Interviewer: The target is the prophage DNA packaging protein NU1 from Lactobacillus.

Target sequence: MQSSKPYLNRKEIAKYFGVADSTITYWASLGMPVANIDGRKLYGKASITAWLASHEMPSQKQNKKPVTMGVVKD

Starting nanobody, numbered sequentially along the chain: QVQLVESGGGLVQAGGSLRLSCAASRSIIRPLLMGWYRQAPGKQRELVADIVRNGNTNYADSVKGRFTIARDNAKNTAYLQMNSLKPEDTAVYYCNAIYLDGPPRSLWGQGTQVTVSS

Folding the sequences together gives this model.
Amino acid sequence: MQSSKPYLNRKEIAKYFGVADSTITYWASLGMPVANIDGRKLYGKASITAWLASHEMPSQKQNKKPVTMGVVKD
Amino acid sequence: QVQLVESGGGLVQAGGSLRLSCAASRSIIRPLLMGWYRQAPGKQRELVADIVRNGNTNYADSVKGRFTIARDNAKNTAYLQMNSLKPEDTAVYYCNAIYLDGPPRSLWGQGTQVTVSS
């Protein structure tokens, strides 16, 4: 079930990702981008996907050196 | 620890086809989303295509009609069929998987070079 619209309402975006409506509200509390136009919240498929992808696991940003593989900061 | 195992890149002439694969090895958790981004030298990384575990897909306008993304949820593997390749498709293609266990967490592959010669 796919919409061609670039921006969806909360129920539509939840259905698109196959998650509960409350999951969308939770993501918003974590900083997910939400457009606000005249008091209406609109949810972009592309911008939200990019936001999800930006939560890179720390162990992947590492180093190029084979010797220190697997070292995690902190 | 989950790893993304990528394959399928290479050199191809314009008009040709390639199929990329990305498997999320050692994971029993099904990713919410799997997809590919690409980055050419000097350009920003851009989404190419992604697919939700429920089957919904999204494509960049520049690849619609030429690329098709699919996933096999039992194997946690995504496939990108790239047809009618153009020189402007030349880039490093990075697989991405997004997991939900509390806050979202994403995992990236090491990247696969795709080069389309004219």
């Amino acid at each position: 079930m796919q919409s061609s619209k670039p921006y969806l309402n909360r129920k539509e975006i939840a259905k698109y990702f196959g998650v509960a409506d409350s999951t969308i509200t939770y993501w918003a509390s974590l900083g997910m981008p939400v457009a606000n136009i005249d008091g209406r919240k609109l949810y972009g498929k592309a911008s939200i996907t990019a936001w999800l992808a930006s939560h890179e696991m720390p162990s992947q940003k590492q180093n190029k050196k084979p010797v220190t593989m697997g070292v995690v900061k902190d | 620890q989950v790893q993304l195992v990528e394959s399928g890149g290479g050199l191809v002439q314009a008009g040709g086809s390639l199929r990329l694969s990305c498997a999320a090895s050692r994971s029993i958790i099904r990713p919410l989303l799997m997809g590919w981004y690409r980055q050419a030298p000097g350009k920003q990384r851009e989404l190419v295509a992604d697919i939700v575990r429920n089957g919904n897909t999204n494509y960049a306008d520049s690849v619609k009609g030429r690329f098709t993304i699919a996933r096999d949820n039992a194997k946690n593997t995504a496939y990108l069929q790239m047809n009618s390749l153009k020189p402007e498709d030349t880039a490093v293609y990075y697989c991405n998987a997004i997991y939900l266990d509390g806050p979202p967490r994403s995992l990236w592959g090491q990247g696969t070079q795709v080069t389309v010669s004219s």

Designer: Every structure and outcome here is a computed prediction, not a laboratory measurement.

Interviewer: What does L100Y, in the binder's CDR3, do?

Designer: Predicted affinity is about unchanged, so the parent sequence stays. Leu100 rests against the target's Trp27, and the larger tyrosine also reaches Val19 and Thr23. Meanwhile, the binder's Trp108 loses its hydrogen bond to the backbone of target Ala53. Touching more of the target brings no net gain here.

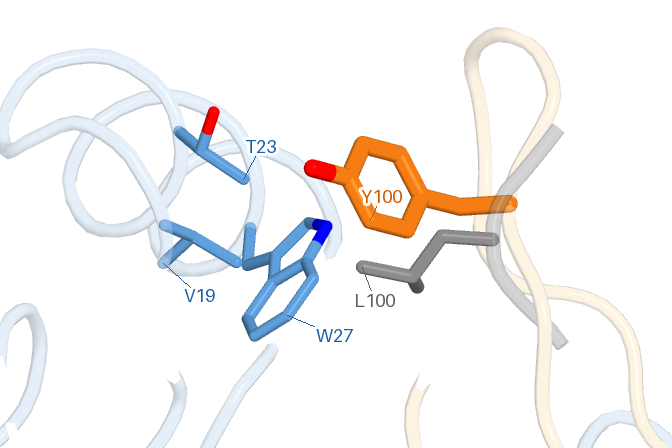
L100Y beside Val19, Thr23 and Trp27, with the old side chain in gray, the new one in orange and the target's residues in blue. Each close-up shows one of several predicted models, with close polar atoms joined by dashes; a bond that most other predictions lack is treated as absent in the text.

Interviewer: And L33Y, in CDR1?

Designer: That mutant comes out far behind in the prediction. Leu33 lies against Thr49 in a target helix, but with tyrosine there the nanobody has no reliable placement. The site may need leucine's particular shape, though I have no trustworthy new contacts to confirm that.

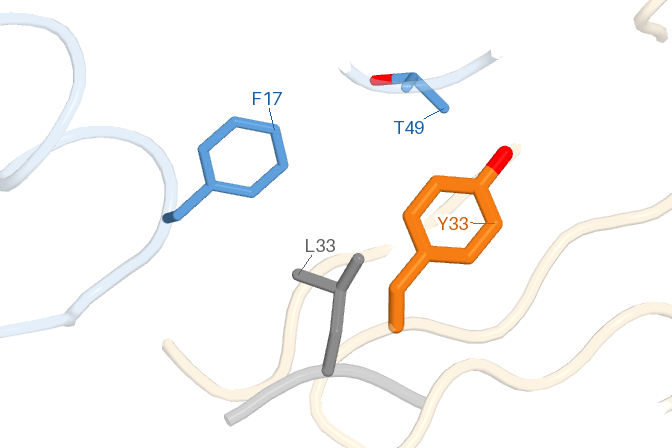
L33Y with the target's Phe17 and Thr49.

Interviewer: How does N96G fare, at the base of CDR3?

Designer: Its predicted affinity is lower. Asn96 only grazes the target's Ala53, and glycine makes no lasting contact. The binder's Leu32 gains a contact with target Phe17, and its Ser106 a hydrogen bond to the backbone of target His55, so the contacts don't explain the drop well. Glycine's flexibility may loosen the loop.

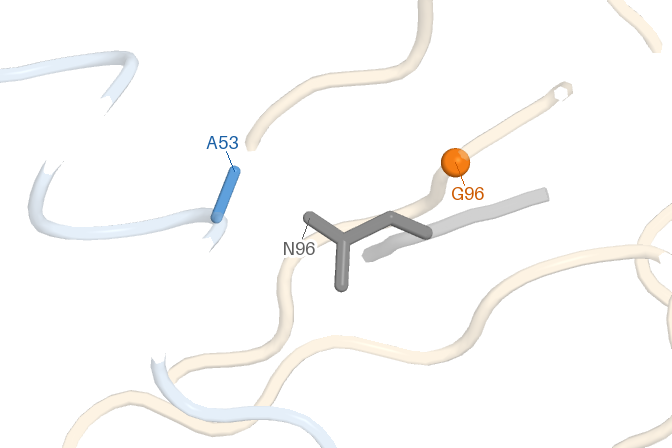
N96G near the target's Ala53.

Interviewer: What about P104V, further along that loop?

Designer: It comes out roughly level in the prediction and isn't kept. Pro104 nestles against the target's Trp51, Leu52 and His55, whereas valine meets Met57 in a shifted pose. Several contacts go, including the backbone hydrogen bond from binder Ser106 to target His55. In exchange, the framework's Tyr37 reaches target Ala50, and its Leu47 reaches Ala46 and Thr49, which may balance the losses.

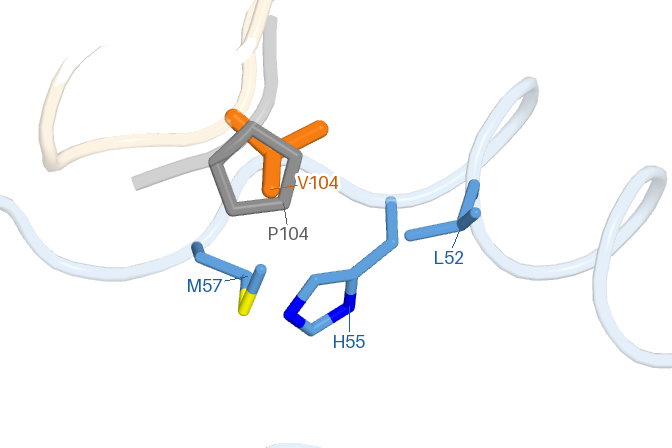
P104V with the target's Leu52, His55 and Met57, the old binder laid onto the new pose.

Interviewer: Does R53K in CDR2 change anything?

Designer: Predicted affinity hardly moves. The binder's Arg53 just brushes the target's Gly18, and lysine has no consistent contact. This looks like a peripheral position where either positive side chain will do, and the parent sequence keeps arginine.

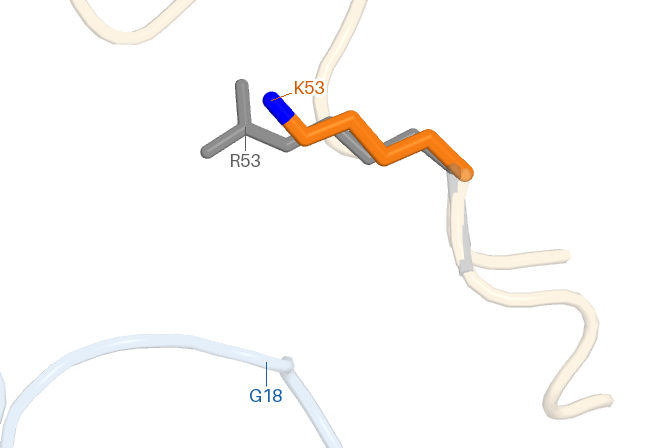
R53K near the target's Gly18.

Interviewer: Back at position 100, what happens with L100I?

Designer: This one comes out ahead in the prediction and becomes the parent sequence. Isoleucine keeps leucine's contact with the target's Trp27, and the binder's Leu32 now reaches target Phe17. Hydrogen bonds from binder Asn54 and Trp108 to the target backbone, at Lys15 and Ala53 respectively, are lost. Leucine, tyrosine and isoleucine all reach Trp27, so I infer that the advantage lies in shape, with earlier branching perhaps seating the neighboring loops better.

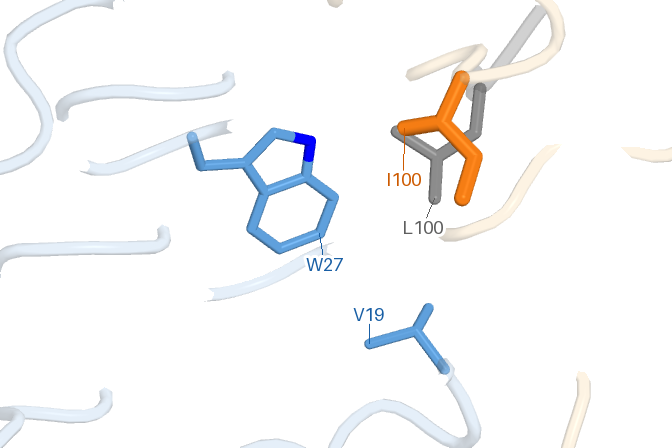
L100I beside the target's Val19 and Trp27.

Interviewer: With Ile100 in place, how does S106R in CDR3 do?

Designer: Predicted affinity is far lower. Ser106 sits against the target's Ala53 and His55. Its hydroxyl hydrogen-bonds to the Ala53 backbone, while its own backbone pairs with those of His55 and Met57. The arginine mutant finds no dependable pose, probably because a long side chain cannot fit where the chains come so close.

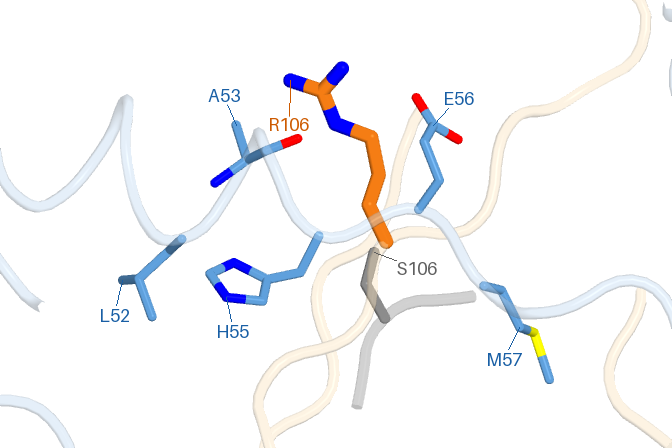
S106R with the target's Leu52, Ala53, His55, Glu56 and Met57.

Interviewer: What does the smaller side chain in L33T give?

Designer: A mutant that falls far behind in the prediction. In the current parent sequence, Leu33 touches the target's Phe17, and threonine does too. The losses are elsewhere: binder Ser106 and Leu107 give up a backbone hydrogen bond and a contact, respectively, with target Met57, and binder Trp108 leaves target Glu56. A shorter, more polar residue may support the whole interface less well.

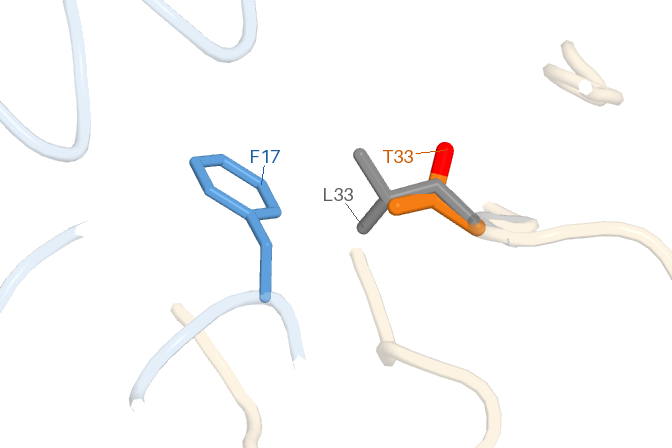
L33T beside the target's Phe17, the old binder laid onto the new pose.

Interviewer: And R105K, in CDR3?

Designer: It is about even with the parent sequence in the prediction, so it isn't carried forward. The pose shifts, but lysine lies against the target's Met57 just as arginine does. Both have a long hydrocarbon stem, which may be all that the methionine needs.

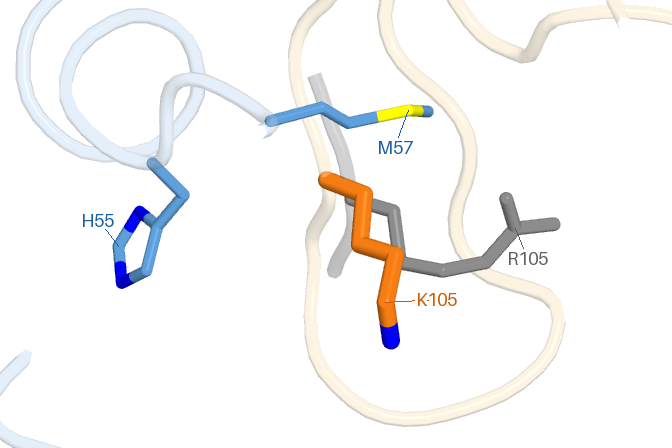
R105K with the target's His55 and Met57.

Interviewer: How about an aromatic ring next door, S106Y?

Designer: Predicted affinity drops sharply. No convincing pose emerges to replace serine's hydrogen bonds with the target's Ala53, His55 and Met57. Tyrosine has a hydroxyl too, but at the far end of a bulky ring. Together with the arginine result, this suggests there is little room here.

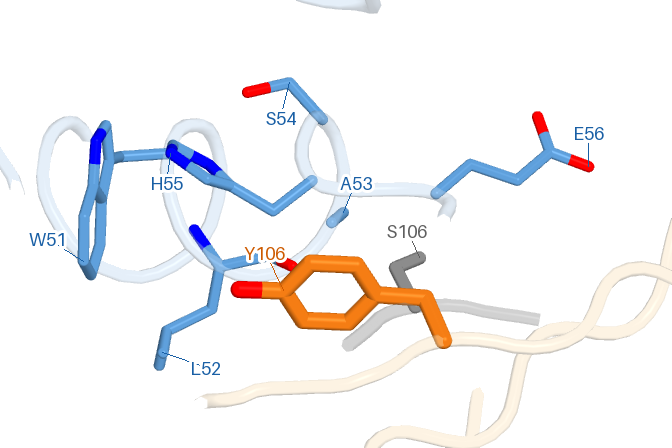
S106Y with the target's Trp51 through Glu56.

Interviewer: What happens with a charge at position 33, L33E?

Designer: It ends up far behind in the prediction. Where leucine meets the target's Phe17, glutamate leaves the complex without a settled arrangement. Burying a carboxylate beside a nonpolar ring is likely costly. Since tyrosine and threonine also fare badly, the position seems to need both leucine's size and its hydrophobic character.

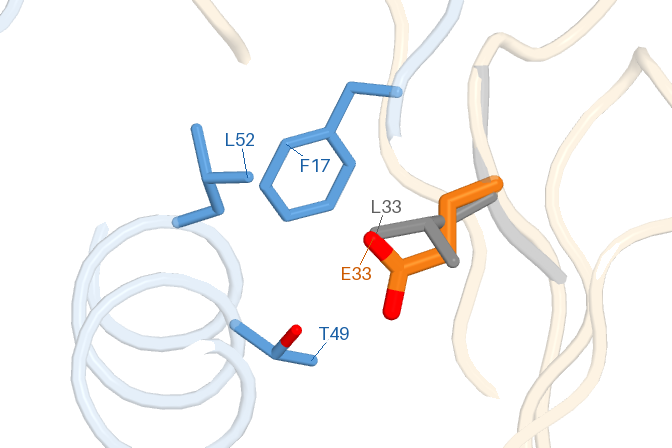
L33E with the target's Phe17, Thr49 and Leu52, the mutant laid onto the earlier design's pose.

Interviewer: What comes of P104A?

Designer: Much lower predicted affinity. Pro104 now contacts the target's Trp27, Trp51, Leu52 and His55, while alanine only skims Trp27 and Met57. The pose moves, binder Ser106 loses its backbone pairing with target His55 and Met57, and binder Leu32 trades target Phe17 for Val19. New contacts from the binder's Asn96 and Trp108 to target Ala53 don't compensate. Valine was tolerated in the earlier parent sequence, so the problem may be too little nonpolar bulk more than the missing ring.

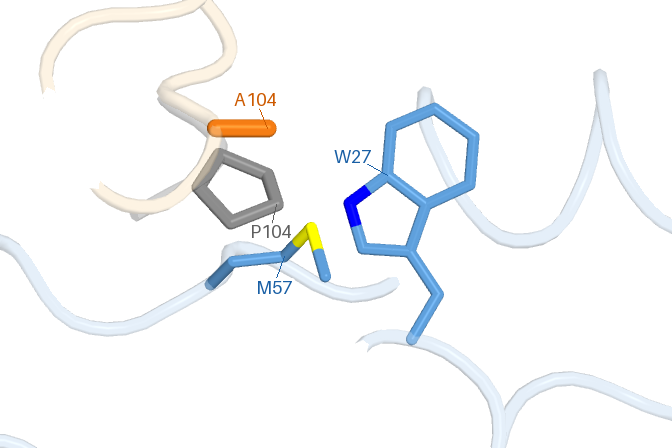
P104A with the target's Trp27 and Met57, the old binder laid onto the new pose.

Interviewer: And L107T, at the end of CDR3?

Designer: There is no real difference in predicted affinity, and leucine stays. Leu107 lies along the target's Met57 and Gln60, whereas threonine keeps only a faint contact with Met57. The binder's Trp108 exchanges a hydrogen bond with target Gln60 for one with Glu56. This edge of the interface seems able to adjust.

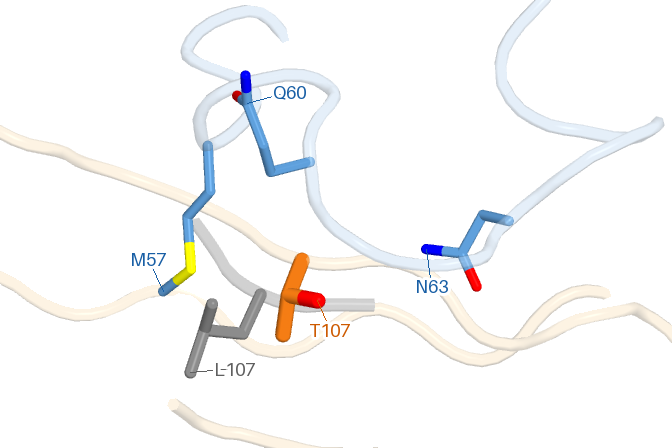
L107T with the target's Met57, Gln60 and Asn63.

Interviewer: How does S106P compare with the parent sequence?

Designer: It comes out behind in the prediction, though less so than arginine or tyrosine. Proline is compact and still sits against the target's Ala53 and His55, but it has neither a hydroxyl nor a backbone NH, and serine's hydrogen bonds disappear. The binder's Leu33, Leu107 and Trp108 also lose contacts. I infer that small size preserves the pose, while serine's hydrogen bonding adds to the fit.

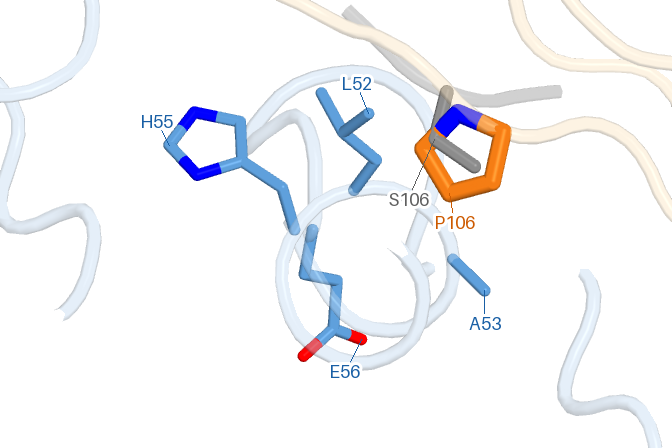
S106P with the target's Leu52, Ala53, His55 and Glu56.

Interviewer: What does T57I do in CDR2?

Designer: Predicted affinity stays about the same, and the mutation isn't kept. Thr57 hydrogen-bonds to the target's Gln2 through both side chain and backbone. Isoleucine gives up those bonds and lightly touches target Tyr16. The binder's Asn54 regains its bond to the backbone of target Lys15, while its Leu33 leaves target Phe17. The bonds to the target's N-terminus appear dispensable.

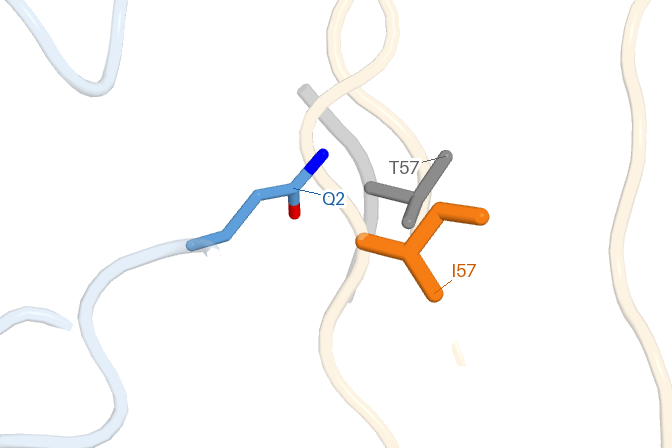
T57I near the target's Gln2.

Interviewer: And D50S, at the start of CDR2?

Designer: Predicted affinity is higher, so Ser50 joins Ile100 in the parent sequence. Aspartate and serine both make only glancing contact with the target's Tyr16 and Thr49. The gains are elsewhere: binder Leu47 meets target Ala46, Pro104 reaches target Leu30, and Trp108 recovers its hydrogen bond to the target's Ala53 backbone. Removing a charge with no apparent partner, or simply trimming the side chain, may let the surfaces settle closer.

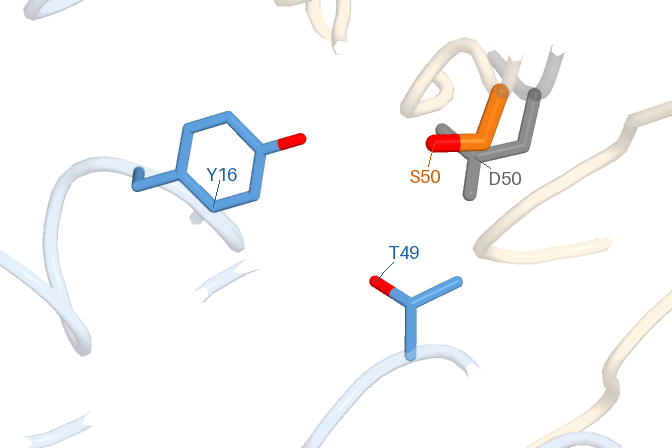
D50S with the target's Tyr16 and Thr49.

Interviewer: What about L32F, in CDR1?

Designer: It comes out ahead in the prediction and is carried forward too. Leu32 contacts the target's Phe17 and Trp27, and phenylalanine keeps both while adding Val19. A broad ring plausibly covers this aromatic, nonpolar patch more fully. The binder's Leu33 also gains target Thr49 and its Tyr37 gains Ala50, while Tyr37 and Trp108 let go of Met69 in the target's tail.

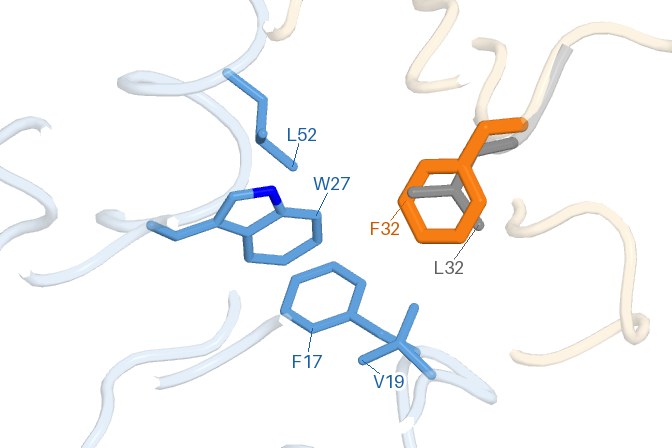
L32F with the target's Phe17, Val19, Trp27 and Leu52.

Interviewer: How does Y99W in CDR3 fare?

Designer: The prediction puts it level with the parent sequence, which keeps tyrosine. Tyr99 scarcely reaches the target's Met57. Tryptophan makes a fuller contact, and the binder's Asn58 picks up target Lys45, but neither brings a noticeable benefit. The contacts alone don't say why.

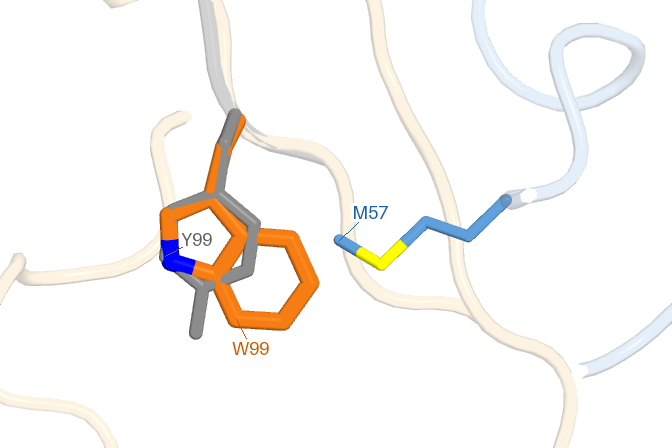
Y99W beside the target's Met57.

Interviewer: Which design is best overall?

Designer: The one carrying L32F+D50S+L100I. It comes out far ahead of the starting nanobody in the prediction, with a confidently modelled interface.

Its sequence is: QVQLVESGGGLVQAGGSLRLSCAASRSIIRPFLMGWYRQAPGKQRELVASIVRNGNTNYADSVKGRFTIARDNAKNTAYLQMNSLKPEDTAVYYCNAIYIDGPPRSLWGQGTQVTVSS

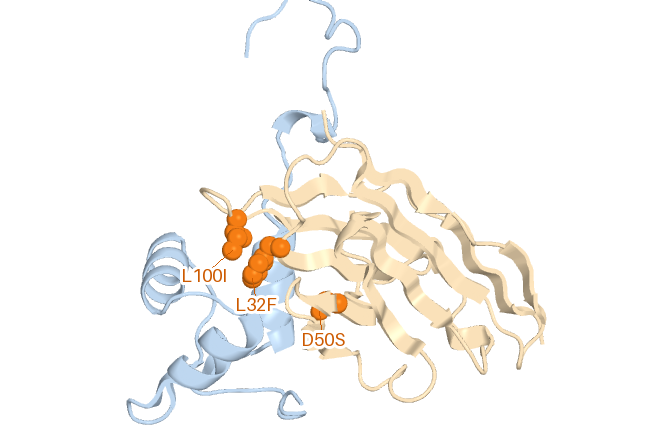
The whole final complex, with the target in pale blue, the binder in pale orange and the side chains that differ from the start as orange spheres.

Interviewer: So what does this target want from a binder?

Designer: The predictions favor nonpolar side chains of the right shape over the target's Phe17, Val19 and Trp27. That means phenylalanine at binder position 32, isoleucine at 100, and leucine at 33, between target Phe17 and Thr49. Binder position 104 needs enough nonpolar bulk, with proline fitting against the target's Leu30, Trp51, Leu52 and His55.

They also favor serine at binder position 106, hydrogen-bonding to the target backbone at Ala53, His55 and Met57, along with a small, neutral serine at 50 and asparagine retained at 96. The binder's Val52, Asn54 and Asn56 gather around target Tyr16, and its Tyr37, Ile98 and Trp108 around target Ala53, although no mutant tests their importance.

Binder positions 53, 57, 99, 105 and 107 each accept the replacement tried, without predicted gain. The changes the predictions disfavor are bulky residues or proline at 106, tyrosine, threonine or glutamate at 33, alanine at 104, and glycine at 96.